The starting design was a 115-residue nanobody, modelled against an antibiotic biosynthesis monooxygenase from Virgibacillus. All the structures and binding effects described here came from prediction, and none from an experiment.

Target sequence: MKAYMTNGTYSFLKQLEQKYHHKQFLFMENEANTLAYYEGEGKSIFASGRTYDILQGTGTCLKRGFVAMHHIPVTEEGQPVFEHQMQHRDNILVTTPGFQAFRFLKPTKGHVYVILTQWSTKAAYESWKATETYTKLYQNHHVKLPAYFADRPFNALYHMVKEDDEKQ

Starting nanobody: EVQLVESGGGLVQAGESLRLSCAASGSLDNFLVLGWYRQPPGKQREGVAAIHIGGEKWYAESVKGRFAISKANAKNTVYLQMNSLRPEDTAVYYCKVLLDNGDYWGQGTQVTVSS

The two are predicted to dock like this:
Amino acid sequence: MKAYMTNGTYSFLKQLEQKYHHKQFLFMENEANTLAYYEGEGKSIFASGRTYDILQGTGTCLKRGFVAMHHIPVTEEGQPVFEHQMQHRDNILVTTPGFQAFRFLKPTKGHVYVILTQWSTKAAYESWKATETYTKLYQNHHVKLPAYFADRPFNALYHMVKEDDEKQ
Amino acid sequence: EVQLVESGGGLVQAGESLRLSCAASGSLDNFLVLGWYRQPPGKQREGVAAIHIGGEKWYAESVKGRFAISKANAKNTVYLQMNSLRPEDTAVYYCKVLLDNGDYWGQGTQVTVSS
């Protein structure tokens, strides 16, 4: 199972979804851009974009809510260690208030992994971020990076886009 | 594949300003990180400023409030506005772009700040 995503205008990305009507995109946005996301197999329908192997998945990505994508650059040598360290990290999330989905995404090209979490609201995400569980997961990132990180992690945050065609 | 060309460096006096430009040969629409690094004489290369995917900006503490990073999407160009320059800002400045398939670096532009 793979995850595919790209940036673009909502109108362009919606047009692309309609052309490939057997695929359903999740649209999300912030002040910087609009992003389309879908899961599947085979070659990406996006001409340019990012493709990932889904190493772990819990919950269902919904068309409503708030998405956090945590980007983690990992050294080539450190990839097996990092992937092992990420095992079982989704177990705690299942019982967290507002949790909707988790995806651990390995890039098919390059070295930047993505941890995707989806929440019912931004407030639910912020409450989770304030926990000791979140701090333990990312504690070394704030003071001292783990040896397997190639660079400092960074976040991209989005709200899910409500689609007008749901009335049909 | 992206090629990066920096420009706008030079010799200036302390307190003056410079604007660095980084022209990309290709689209920056799906970047992960756009950044500026610098290498002071006799020191290791260090991060100066970045724009991350999603729009967040980061600055090194030593330049916060004095430097500003920006992007002109229509021109595939990244800028670094450097105000209130100090002799310790003297360095070769490098543009860096992180795409899904790796890092791309420019060749660097010299900035020299005299007291």

Residues are numbered sequentially along each chain, with no antibody numbering scheme. In CDR1, D29 and N30 hydrogen-bonded to the target's N7, while L32 lay against its R50 and V112. V33, along with H52 and I53 of CDR2, gathered around the target's F154, and I53 also reached its H71. In CDR3, K96 and D100 formed salt bridges to the target's D151 and K109, respectively. D100 also made a backbone hydrogen bond to the target's G110, and N101 rested on K109.

The first mutant, G54Y, was inferior to the starting design by the score. The CDR2 glycine had only grazed the target's N30, A32, N33 and A156. With tyrosine there, the model could not place the nanobody confidently, so the ring may have lacked room.

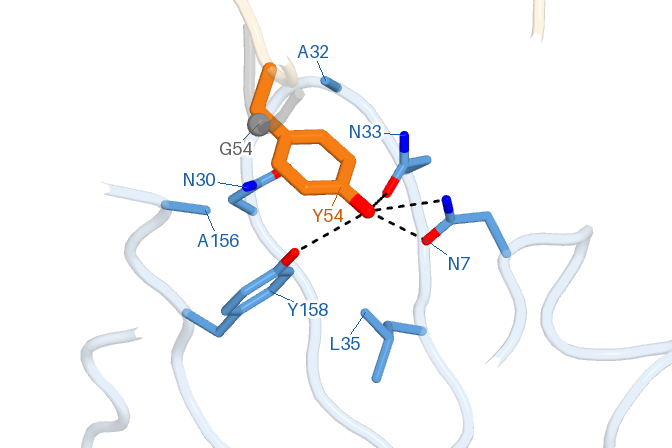
G54Y near target N30, A32, N33 and A156, with the old side chain in gray, the new one in orange and target residues in blue. The close-ups each come from a single predicted structure, whose polar contacts are dashed; only those that persist from model to model count as bonds in the text.

G54M was also computed to be unfavorable, and its pose was uncertain. Methionine is more flexible than tyrosine, which suggests that the site needed either glycine's small size or its unusual backbone freedom.

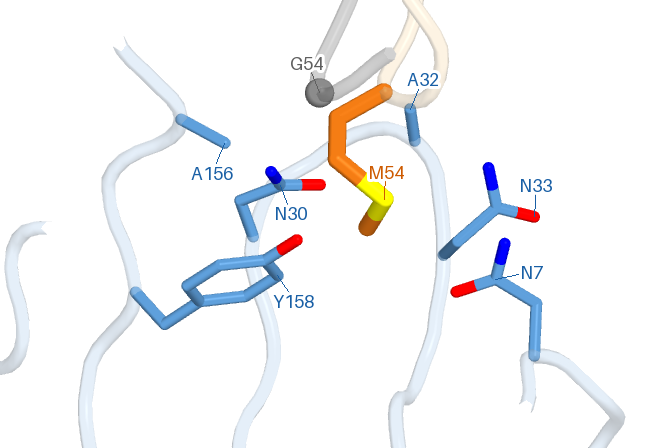
G54M beside target N30, A32, N33 and A156.

With N30D, the modelled interface deteriorated. The binder's asparagine had hydrogen-bonded to the backbone of target N7, whereas aspartate gave no reliable pose. Aspartate has nearly the same shape, but it adds a charge and cannot donate a hydrogen bond, and either difference could have mattered.

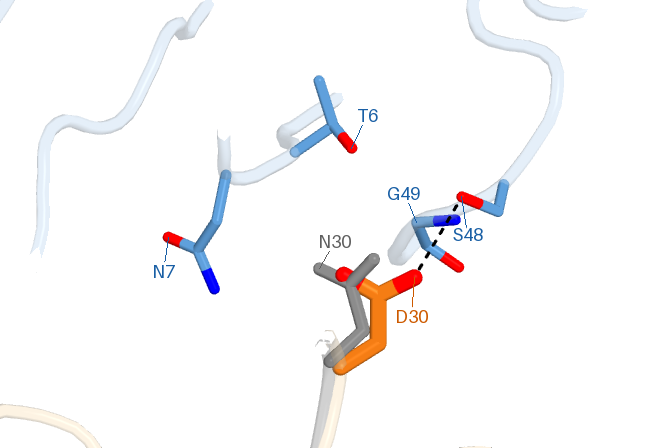
N30D with target T6, N7, S48 and G49.

The double mutant D29N/H52Y was more likely to bind, by the model, and became the best design so far. N29 kept the backbone hydrogen bond to target N7, added another to that residue's backbone and packed against it. The binder's Y52 stayed on target F154 and also reached R152, with both packing and a hydrogen bond. L32 picked up F154, although I53 left H71 and D100 lost its bond to G110. Either mutation, or both, could have supplied the gain.

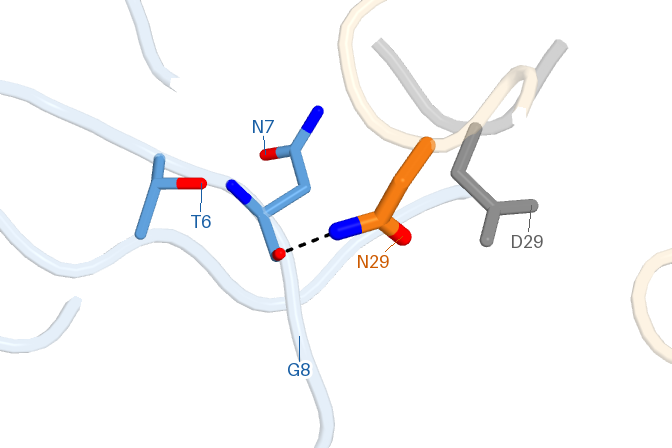
The D29N mutation beside target T6, N7 and G8.

G54L/D100S was far inferior to the best design so far by the score. G54 had skimmed the target and D100 by then lay against target R50, but the mutant had no trustworthy pose. This fit the earlier glycine replacements, though the serine may have contributed.

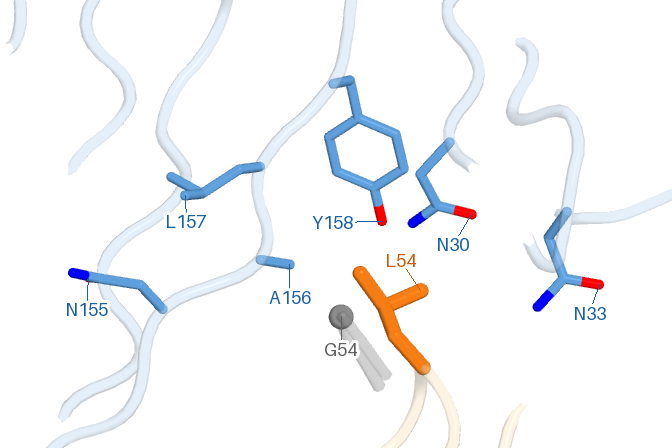
The G54L mutation among target N30, N33, N155 and A156.

The modelled interaction got weaker with N30S. The binder's N30 had been hydrogen-bonding to target T6 and to the backbones of N7 and S48. Serine merely brushed S48, probably being too short to span those partners. Packing of N29 on target N7 and of I53 on target F154 also disappeared.

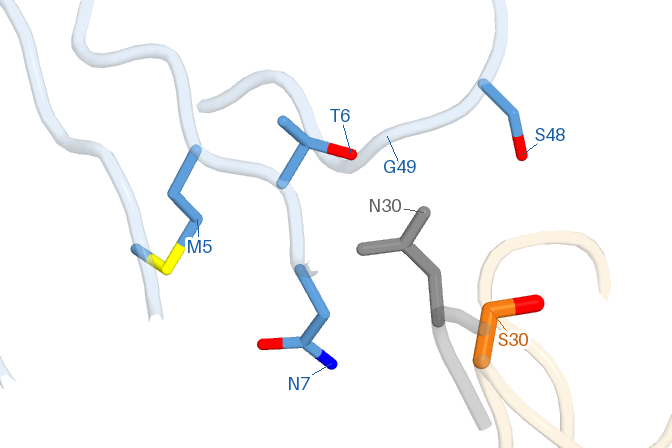
N30S with target T6, N7 and S48.

L98Q left the score essentially unchanged and was not kept. Leucine and glutamine alike made only glancing contact with target H111 and V112, so this CDR3 position seemed to contribute little, even though a few contacts shifted elsewhere.

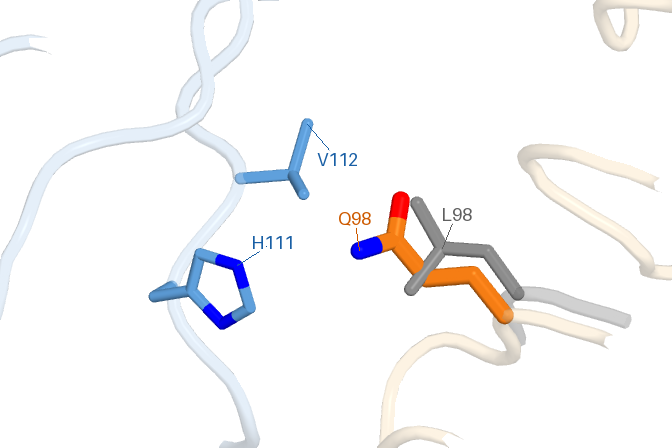
L98Q next to target H111 and V112.

D100N was computed to be favorable and joined the best design so far. Both aspartate and asparagine packed against target R50, so the contacts did not explain the gain. An arginine neighbor evidently did not require a negative charge here.

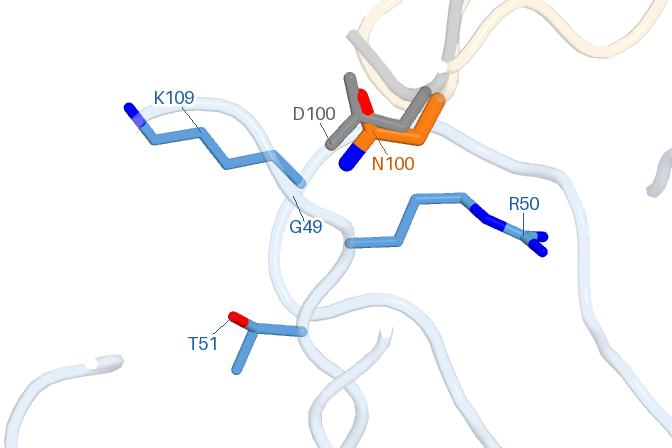
D100N near target G49, R50 and K109.

L32Q/G54H was much less likely to bind, by the model, and yielded no confident placement. It put a polar amide where leucine had nestled among target R50, V112 and F154, and it replaced the CDR2 glycine with a ring. Both were plausible causes.

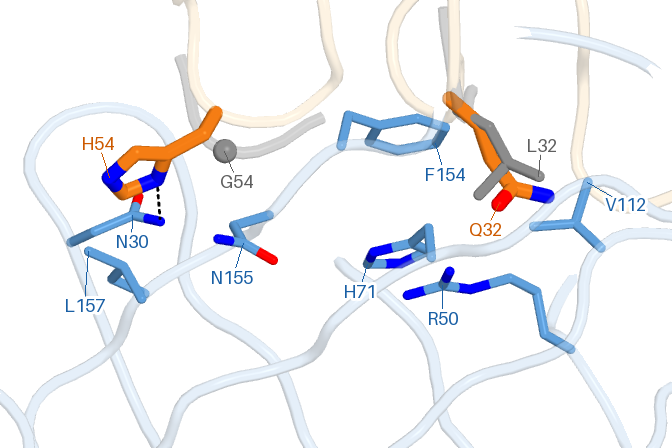
L32Q/G54H with target N30, R50, V112, F154 and N155.

For N30H/N100D, the modelled interface deteriorated. Histidine leaned on target N7 and S48 but made none of the asparagine's hydrogen bonds, while the restored aspartate still lay against target R50. The binder's Y37 and K96 gained polar contacts with target D151, without making up the difference. Since the mutant also undid a favorable mutation, histidine's share of the loss was unclear.

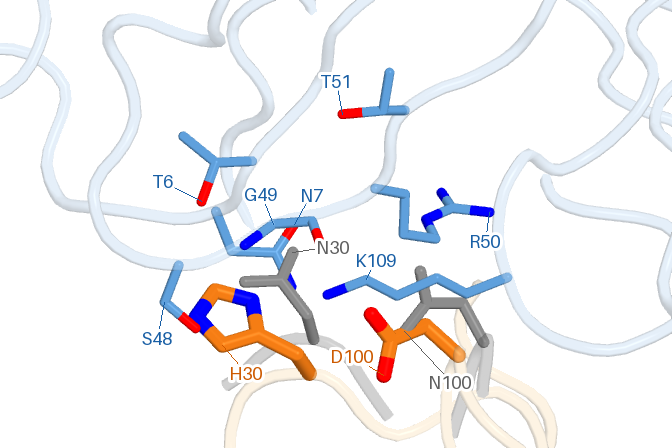
N30H/N100D near target T6, N7, S48 and R50.

I53F was computed to be strongly unfavorable. Isoleucine had packed on target F154 and made a backbone hydrogen bond to target N33. Phenylalanine gave up both and lay against N7, L35 and R50 instead, and the binder's L32 lost F154 too. The larger ring seemed to disrupt the cluster around that target residue.

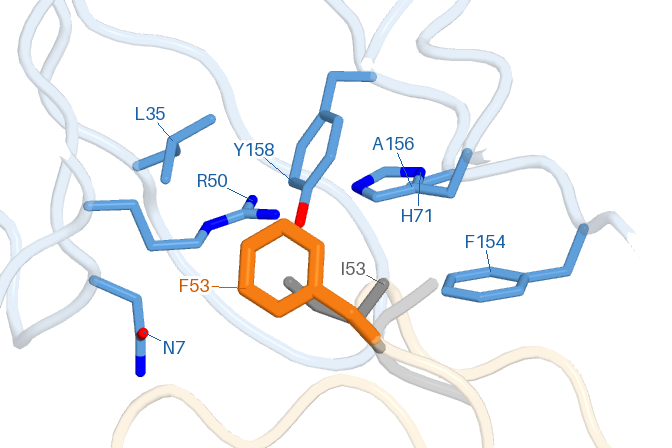
I53F among target N7, L35, R50 and F154.

N101Y made no real difference to the score, and the asparagine stayed. It had been only just in reach of target K109 and G110, whereas tyrosine packed on K109. Resting a ring on a flexible loop lysine apparently added little.

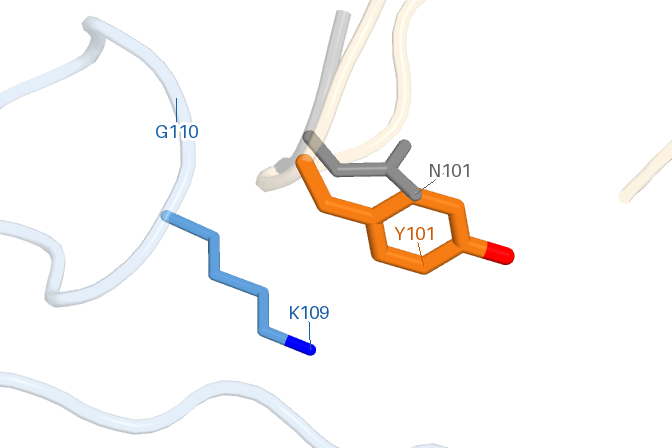
N101Y beside target K109 and G110.

The modelled interaction became much weaker with N29E/L32T. Glutamate lost the backbone hydrogen bond to target N7 and found no stable partner. Threonine, smaller and more polar than leucine, held on to target F154 but not R50 or V112. The binder's I53 and N100 also lost their packing, and the damage could not be assigned to one mutation.

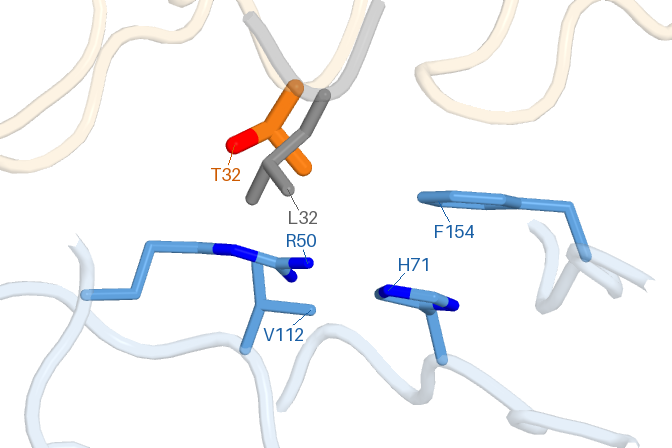
The L32T mutation with target R50, H71, V112 and F154.

L32F was inferior by the score. Phenylalanine kept leucine's contacts with target R50, V112 and F154 and added H71, but the binder's N30 stopped packing on target T6. The extra bulk may have nudged CDR1 out of position.

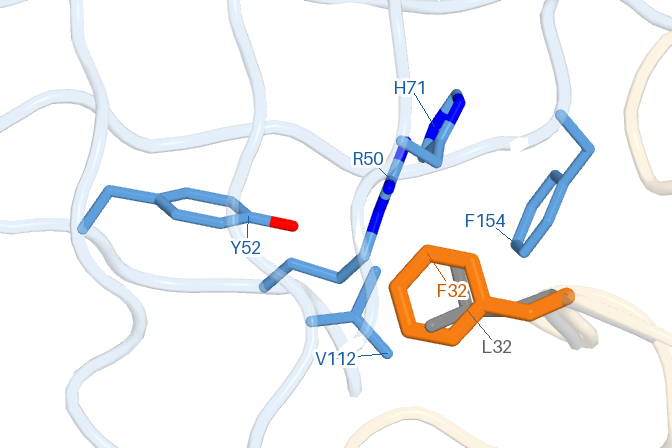
L32F among target R50, H71, V112 and F154.

L32I was less likely to bind, by the model. Isoleucine retained target R50 and F154 but missed V112, and the binder's N29 and N30 both lost hydrogen bonds to target N7. New contacts with target D151 and R152 did not compensate. Isoleucine is leucine's size but branches nearer the backbone, so shape appeared to matter as well as hydrophobicity.

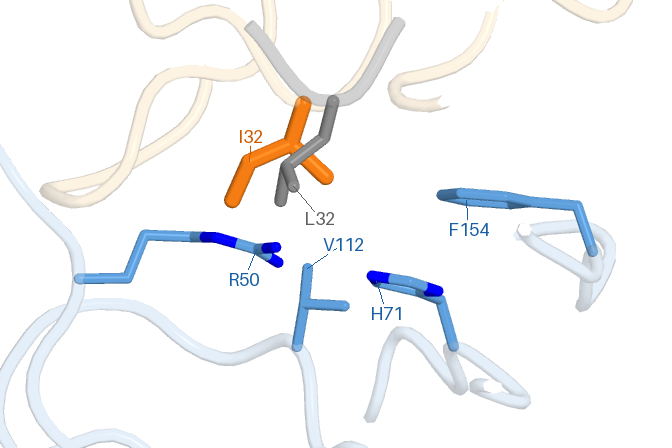
L32I with target R50, V112 and F154.

With G102E, the modelled interface improved greatly, and the mutation was kept. Glycine had made no lasting contact, and glutamate only grazed target K109. Elsewhere, the binder's N30 gained hydrogen bonds to target S48 and R50, and L32 reached target H71. In exchange, N29 lost its backbone bond to N7, and N30 lost its packing on T6 and its bond to the S48 backbone. Attraction to the lysine or a less flexible CDR3 might have helped, but so light a contact could not by itself explain the gain.

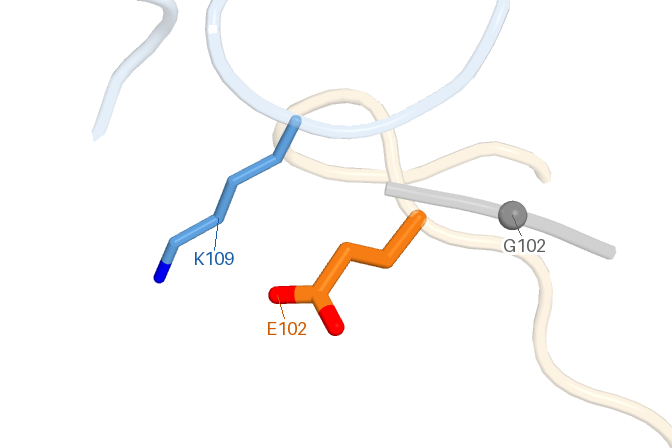
G102E near target K109.

The best design overall was D29N/H52Y/D100N/G102E. It was far superior to the start by the score, and its interface was predicted with confidence.

Final nanobody: EVQLVESGGGLVQAGESLRLSCAASGSLNNFLVLGWYRQPPGKQREGVAAIYIGGEKWYAESVKGRFAISKANAKNTVYLQMNSLRPEDTAVYYCKVLLNNEDYWGQGTQVTVSS

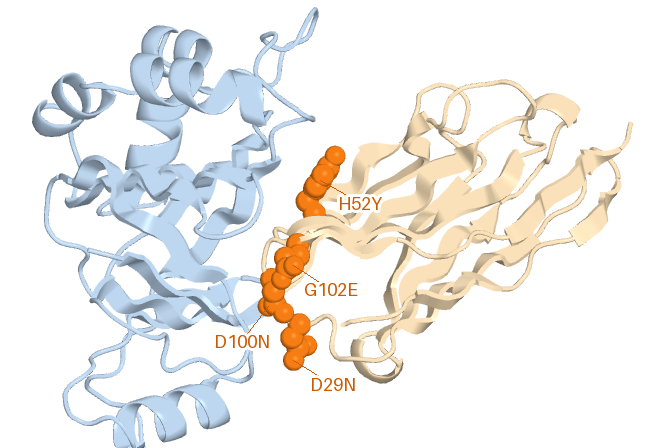
The final complex, with the target in pale blue, the binder in pale orange and the side chains that differ from the start as orange spheres.

The predictions favored a binder that fitted closely around the target's F154. In the final model, the binder's L32, V33, Y52 and I53 all packed there, with L32 also covering target R50, H71 and V112, and W58 resting on target R152. Leucine suited position 32 better than phenylalanine or isoleucine, and isoleucine suited position 53 far better than phenylalanine. Tyrosine at 52 and asparagine at 29 were favored as a pair.

Beside that cluster, the predictions favored neutral amides. The binder's N30 hydrogen-bonded to target T6, S48, R50 and the N7 backbone, while N100 bonded to S48 and the G49 backbone. Glutamate was preferred over glycine at 102, near target K109, and the mutations tried at 98 and 101 mattered little. The changes to avoid, by the model, were adding bulk at G54, replacing N30, and altering the shape of L32 or I53, even when the new side chain touched more of the target.